# Mutating a nanobody against a polyketide cyclase

The target is the TcmI family type II polyketide cyclase from Streptomyces triticagri.

Target sequence: MPPRQPPGQRPGNRVVIVAKIKPGAEESVAGVFADSDATSLPKDIGVRERSLFALNDLYVHIVDFEHDARDAMKIAQQQSGFTDISRRLDPFITPYSPDWSSPADAMASRFYHWHVRD

Starting nanobody, numbered sequentially along its chain: QVQLQESGGGLVQAGGSLTLSCAVSGLTFSDYAMGWFRQAPGKEREFVAAINPSGSNTYYTDSVKGRFTISRDNAKNTVFLQMNSLKPEDTAVYYCAAGRGGPFFRLTEEDNVDYWGQGTQVTVSS

Modelled complex:
Amino acid sequence: MPPRQPPGQRPGNRVVIVAKIKPGAEESVAGVFADSDATSLPKDIGVRERSLFALNDLYVHIVDFEHDARDAMKIAQQQSGFTDISRRLDPFITPYSPDWSSPADAMASRFYHWHVRD
Amino acid sequence: QVQLQESGGGLVQAGGSLTLSCAVSGLTFSDYAMGWFRQAPGKEREFVAAINPSGSNTYYTDSVKGRFTISRDNAKNTVFLQMNSLKPEDTAVYYCAAGRGGPFFRLTEEDNVDYWGQGTQVTVSS
């Protein structure tokens, strides 16, 4: 196993969101994000890259931010555009955990990180 | 233009049951999360229950879990709160609320509410 990341490194510009997706909804969900990504919203939040994955009913959404992901997610939660995405996803996406109360409850925890050195 | 109209409040003995309804007009009901808040005399308005736009997820404050059930009928533009095993502590004005929803929000904060009803009084006598 590779060594743990040394103290002082900045691994946290990525968010991994996990939820459930209705079978056959992939094109509809992609459309919600394609519409949003054509606005100023990703630039306003600092999104660099977005990837959506599905495996059966599992939904995985990886977002890479320009800056600290926690700060970016706090900004996002205050934007009407993010609220609109959430509303539009309601027919297709359900929470992974029944205990969720906010977007943070859908975020996976990183418990290992490795990167190539220079 | 947007109207949330509560009904079904009243006086009930402790241990009794009551069903609140909220008829909604002037918006696309199926786009909104719906919820109930309550305000007892001298207290801040507090979250009671919420239901997401599709009706697939429900949430409750701890003091009402197992006793209250929120539901919605999107064909009738109506949200309901079934209140069982009522206690004097449930005495309050109950407000219907509409606001932020979808898979990543609960309507647990007043800041997420876009529209409020006028309120209906529920009084639980001992």

Every structure and outcome here is a computed view of the interface, and none comes from an experiment.

## 1. S56→R/P103→E

The binder's S56, in CDR2, only grazes target T94, while its P103, in CDR3, rests against target S86, L89, D90 and I93. Is the S56→R/P103→E mutant predicted to bind more tightly or more loosely than the start?

Far more loosely, in the prediction, with no reliable bound pose. A charged glutamate may be ill suited to the hydrophobic L89 and I93, though the arginine could contribute. The starting design remains the parent sequence, the best so far and the one we mutate.

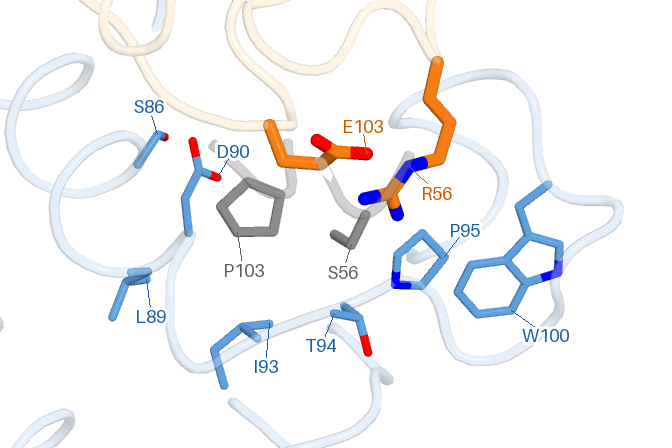
P103→E and S56→R near target S86, L89, D90, I93 and T94, with old side chains gray, new ones orange and target residues blue. The close-ups each come from a single predicted structure, whose polar contacts are dashed; the text counts only contacts that most of the models share.

## 2. Y59→W/R100→L

Binder Y59, in CDR2, brushes target W100. Binder R100, in CDR3, lies against target T83 and hydrogen bonds to it and to the backbone of target Q77. True or false: Y59→W/R100→L boosts predicted affinity.

False; predicted affinity drops sharply, and we keep the parent sequence. The mutant cannot be placed with confidence. Leucine's side chain cannot make arginine's hydrogen bonds, a plausible cost, but the bulky tryptophan may also interfere.

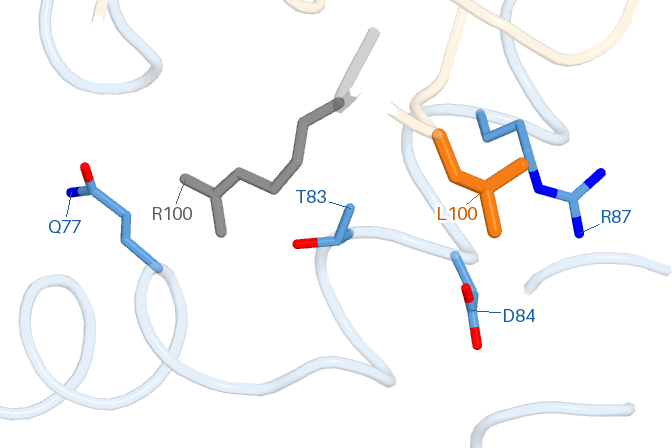
R100→L, laid onto the parent's pose, beside target Q77, T83, D84 and R87.

## 3. P53→K/F104→V/F105→I

Binder P53, in CDR2, touches target D90. In CDR3, F104 meets the target's S86, L89 and P103, with a backbone hydrogen bond to S86, and F105 covers target F82, T83 and S86. If we introduce P53→K/F104→V/F105→I, should we expect improvement?

No, expect a steep decline. No dependable pose emerges. The smaller, branched side chains probably cover less of the target helix than the two rings do, although we cannot separate their effect from the lysine's.

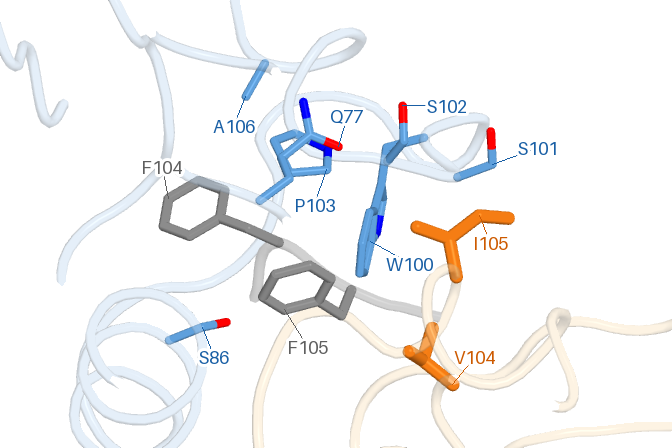
F104→V and F105→I, laid onto the parent's pose, with target Q77, S86, W100 and P103.

## 4. F105→L/R106→L

Next to F105 and its helix contacts, binder R106 lies along target loop residues W100 and S101 and hydrogen bonds to the backbone of target D99 and W100. If we make F105→L/R106→L, do we lose predicted affinity?

Yes, predicted affinity falls a long way, and the binding geometry becomes uncertain. Leucine offers neither a flat ring nor side-chain hydrogen bonds, so hydrophobicity alone seems insufficient at one or both positions.

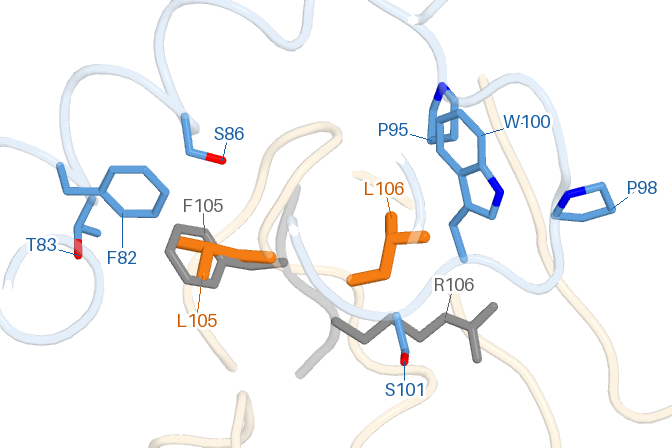
F105→L and R106→L with target F82, T83, S86, W100 and S101.

## 5. Y59→R/P103→L

Binder Y59 hardly reaches target W100, whereas binder P103 sits close against the target helix. Is Y59→R/P103→L modelled as a weaker or stronger partner?

Much weaker, the prediction suggests, and it yields no convincing complex. Leucine ought to suit target L89 and I93 chemically, so space may be the limit at position 103, for glutamate too. The new arginine remains another suspect.

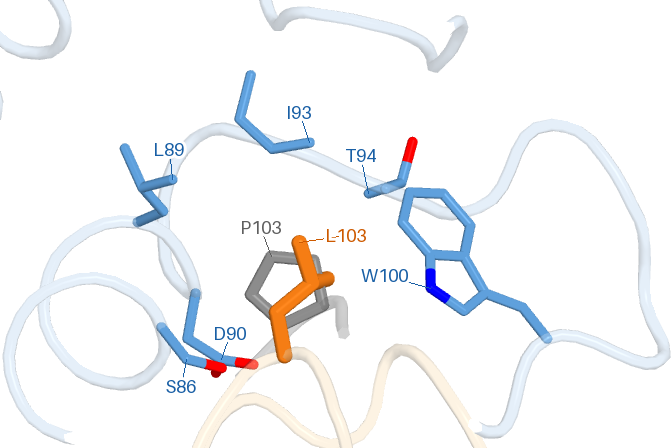
P103→L among target S86, L89, D90 and I93.

## 6. Y59→F/P103→A

Now binder Y59, at the fringe of target W100, loses its hydroxyl, and binder P103 loses the ring that touches target S86, L89, D90 and I93. Is Y59→F/P103→A an improvement over the parent sequence?

Yes, a predicted improvement, and it becomes the parent sequence. A103 still touches L89 and I93, and its backbone hydrogen bonds to S86. F59 makes no lasting contact. Elsewhere, binder S54 gains contact with target P91, binder S56 bonds to target D90, and binder F104 reaches target I85, while binder P53 eases away from D90.

Alanine is small and has the backbone NH that proline lacks, which may help, but neither mutation is tested alone.

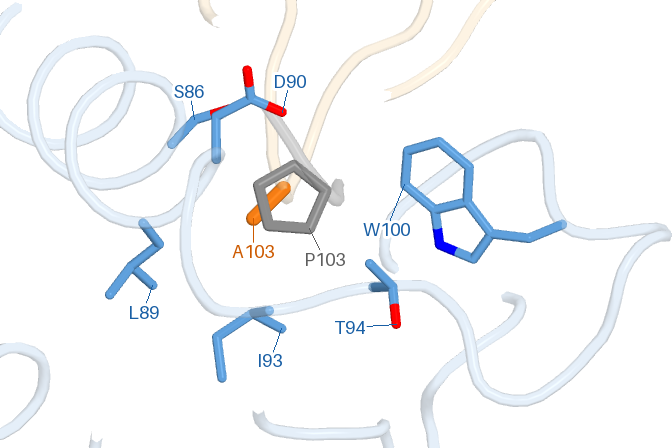
P103→A among target S86, L89, D90 and I93.

## 7. D31→Q/P53→Y/A103→P

Binder D31, in CDR1, forms a salt bridge with target R87. Binder P53 now only skims R87 and D90, and A103 has its backbone bonding to target S86. Is D31→Q/P53→Y/A103→P predicted to be a tighter or looser binder than the parent sequence?

Tighter, as computed, and all three mutations carry forward. Q31 leans on R87 without the salt bridge, Y53 lies against R87 and D90, and P103 resumes its original contacts. Binder S54 loses its hydrogen bonds to D90 and its contact with target P91.

Tyrosine's broad face may repay the lost polar interactions, and proline may stiffen the loop, but the gain belongs to the combination.

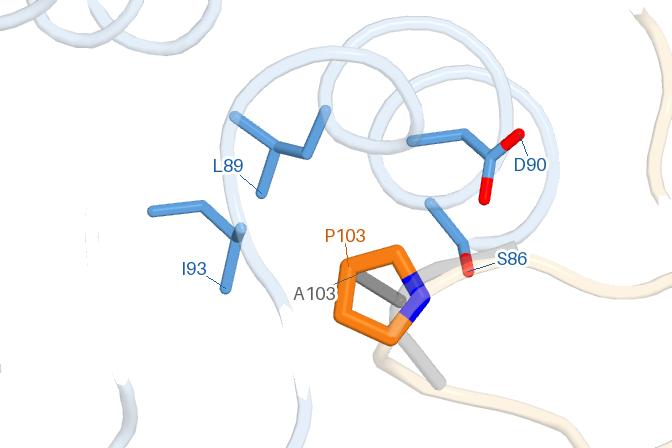
A103→P with target S86, L89, D90 and I93.

## 8. G102→S/F104→L/F105→V

Binder G102, in CDR3, lightly touches target S86, D90 and W100. Binder F104 now nestles against target F82, I85, S86 and L89, with F105 alongside. True or false: G102→S/F104→L/F105→V raises predicted affinity.

False; it is predicted to plunge, leaving no trustworthy pose. As in mutant 3, smaller aliphatic groups may fail to replace the rings, and serine could also disturb the loop.

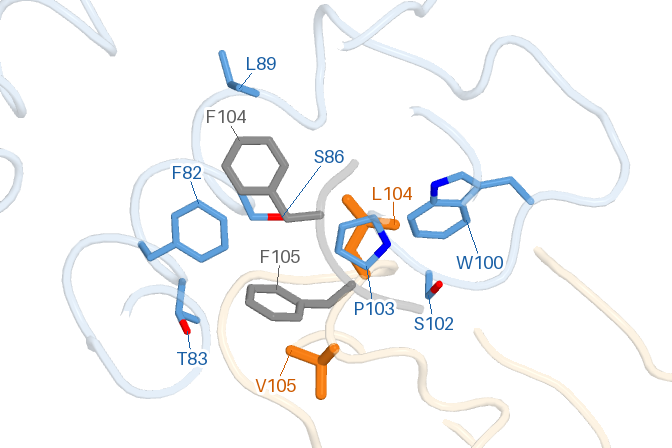
F104→L and F105→V, laid onto the parent's pose, near target F82, T83, S86 and L89.

## 9. F59→Y/T108→S

Neither binder F59 nor T108, in CDR3, touches the target consistently. With F59→Y/T108→S, should we expect the binder to improve?

Yes, improvement is expected, and this mutant becomes the parent sequence. Y59 and S108 make no steady contact either, so the contacts do not explain the gain.

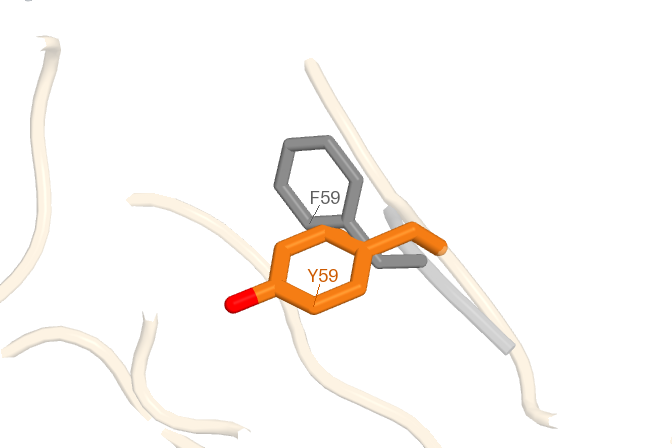
F59→Y, with no target residue close enough to be drawn.

## 10. F104→W/F105→L

Binder F104 and F105 both press on target F82 and S86. If we enlarge one and shrink the other with F104→W/F105→L, do we lose predicted affinity?

Yes, the computed loss is large, and the nanobody finds no reliable position. Tryptophan may be too big for the space by target I85 and L89, but leucine at 105, also present in mutant 4, could account for the result.

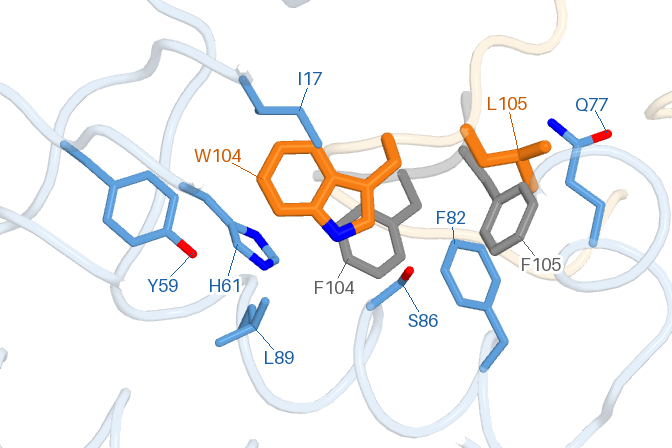
F104→W and F105→L with target Q77, F82, S86 and L89.

## 11. G102→L/F104→Q/R106→Q

Binder G102 makes only glancing contacts, F104 covers hydrophobic helix residues, and R106 holds the target loop at W100 and S101. Is G102→L/F104→Q/R106→Q a weaker or stronger predicted partner?

Far weaker, it appears from the prediction, with no pose firm enough to read. Glutamine is polar where F104 is hydrophobic, and shorter than R106, while leucine adds bulk at 102. Any of these could be responsible.

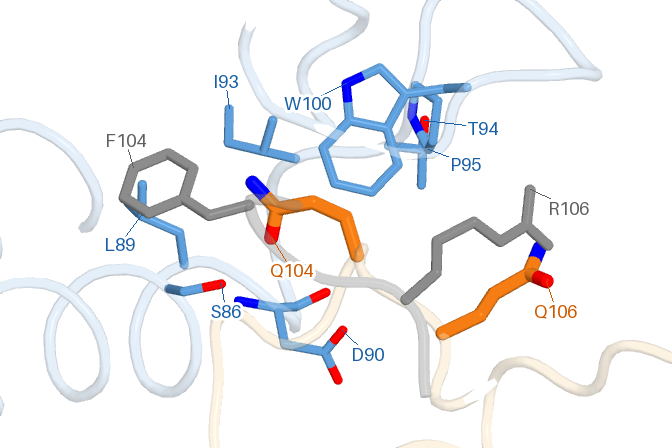
F104→Q and R106→Q, laid onto the parent's pose, near target S86, L89, I93 and W100.

## 12. G102→N/F105→Q

Binder G102 passes close to target S86, D90 and W100, and binder F105 rests on target F82, T83 and S86. Does G102→N/F105→Q improve on the parent sequence?

No, it is a long predicted step backward, and the complex is unresolved. An amide is probably a poor substitute for a ring beside F82, and asparagine may crowd the turn at 102.

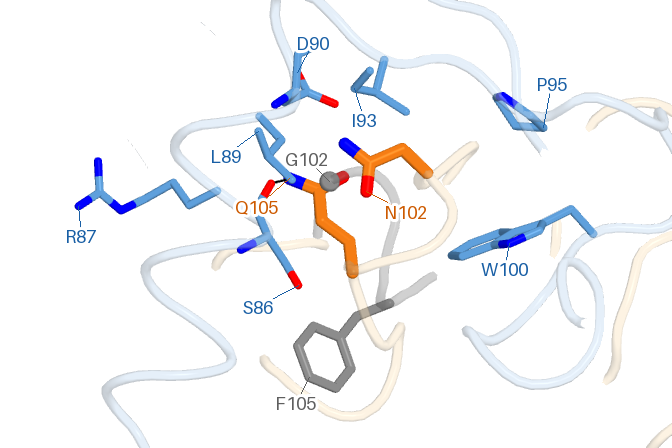
F105→Q and G102→N near target S86, R87, D90 and W100.

## 13. G101→E/G102→A

Binder G101, in CDR3, hydrogen bonds through its backbone to target S86, which G102 just brushes. Is G101→E/G102→A modelled as tighter or looser than the parent sequence?

Much looser, as modelled, with no settled pose even though both phenylalanines remain. Glycine permits close approach and unusual backbone angles, and the loop probably needs that at one or both positions. Glutamate might also be repelled by target D90.

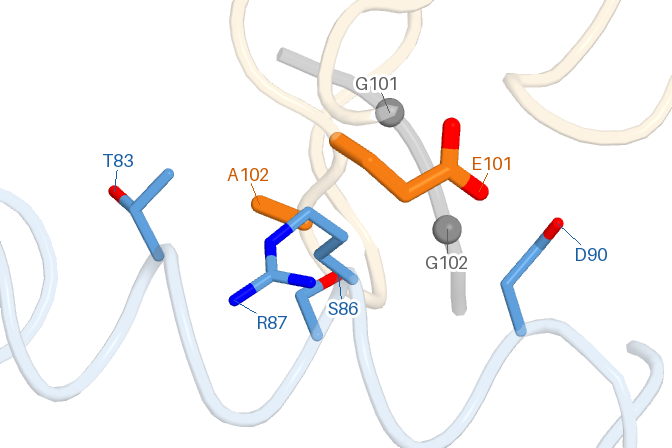
G101→E and G102→A, laid onto the parent's pose, beside target T83, S86, R87 and D90.

## 14. Y53→I/G102→A/F105→Y

Binder Y53 covers target R87 and D90, G102 skirts target S86, and F105 sits against target F82, T83 and S86. True or false: Y53→I/G102→A/F105→Y boosts predicted affinity.

False; predicted affinity is far lower, and the placement is too uncertain to give contacts. Every mutant replacing G102 has fared badly, consistent with a need for glycine, but each carries other mutations too.

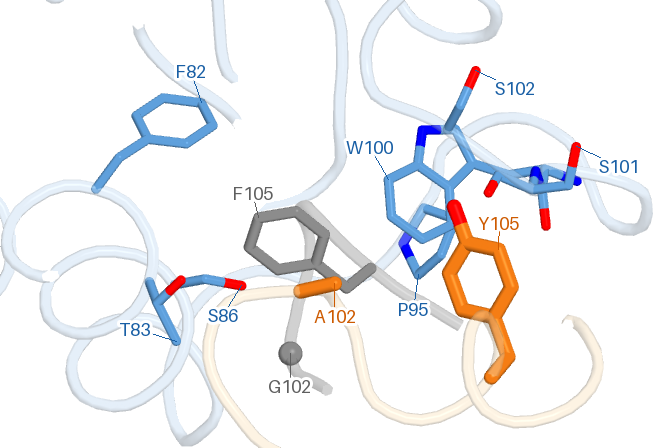
F105→Y and G102→A, laid onto the parent's pose, with target F82, T83, S86 and W100.

## 15. Y53→D/F105→Y

Here binder Y53, against target R87 and D90, becomes acidic, and binder F105, against target F82, T83 and S86, gains a hydroxyl. Should we expect Y53→D/F105→Y to improve the binder?

No, expect a large decline. D53 forms a salt bridge with R87, Y105 keeps phenylalanine's contacts, and binder R106 reaches target P95. However, position 53 no longer covers D90, binder Q31 leaves R87, and binder R100 loses its hydrogen bonds to target Q77 and T83.

The new salt bridge apparently cannot offset these losses. Aspartate may be uncomfortable near D90, or the hydroxyl may displace R100.

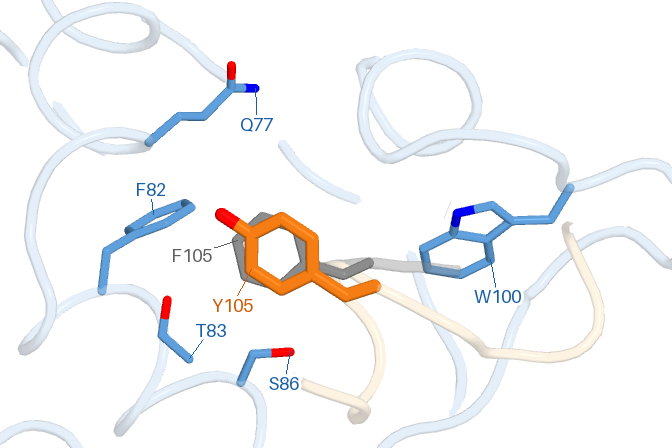
F105→Y with target Q77, F82, T83, S86 and W100.

## 16. P103→L/F105→W

Binder P103 fits beside target L89 and I93, and binder F105 beside target F82 and T83. If we enlarge both with P103→L/F105→W, do we lose predicted affinity?

Yes, expected affinity falls heavily, and no credible pose remains. Both residues are still hydrophobic, so excess bulk or an altered loop shape is the likelier cause. We keep the parent sequence.

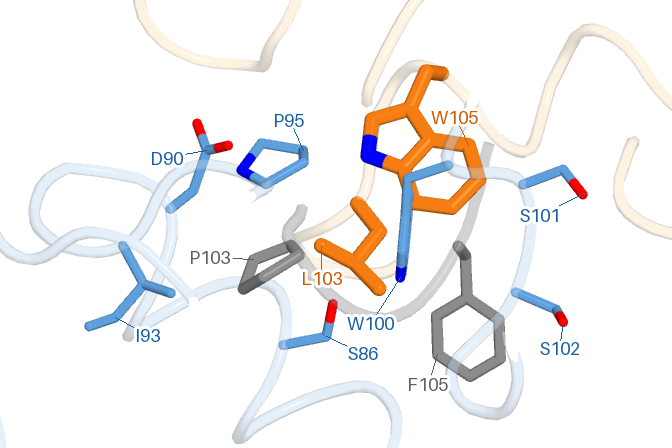
F105→W and P103→L, laid onto the parent's pose, near target S86, D90, I93 and W100.

## What does this target want from a binder?

The best design is mutant 9, which differs from the start by D31→Q/P53→Y/T108→S. It is predicted to bind far better than the start, with a confidently modelled interface.

Final sequence: QVQLQESGGGLVQAGGSLTLSCAVSGLTFSQYAMGWFRQAPGKEREFVAAINYSGSNTYYTDSVKGRFTISRDNAKNTVFLQMNSLKPEDTAVYYCAAGRGGPFFRLSEEDNVDYWGQGTQVTVSS

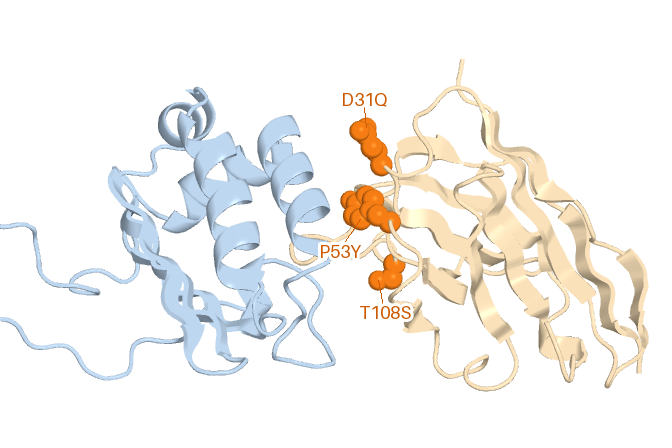
The final complex, with the target pale blue, the binder pale orange and the side chains that differ from the start as orange spheres.

The predictions favor keeping the binder's CDR3 intact from R100 to R106. Phenylalanines at 104 and 105 cover the target helix around F82, T83, I85, S86 and L89. Arginines on either side supply hydrogen bonds, R100 to target Q77 and T83, and R106 to the backbone of target W100. Glycine appears to suit binder positions 101 and 102, and a compact proline or alanine suits 103.

Outside CDR3, the favored design has binder N52 hydrogen bonding to target D90, an aromatic ring at 53 over target R87 and D90, and binder Q31 against R87. Binder Y59 and S108 help as a pair without steady target contacts.

The predictions disfavor mutants that replace the phenylalanines, even with other aromatics, swap out the arginines, add side chains to the glycines, or put bulk or charge at 103. Because the mutations always come in groups, these preferences are firmer for the loop as a whole than for any single position.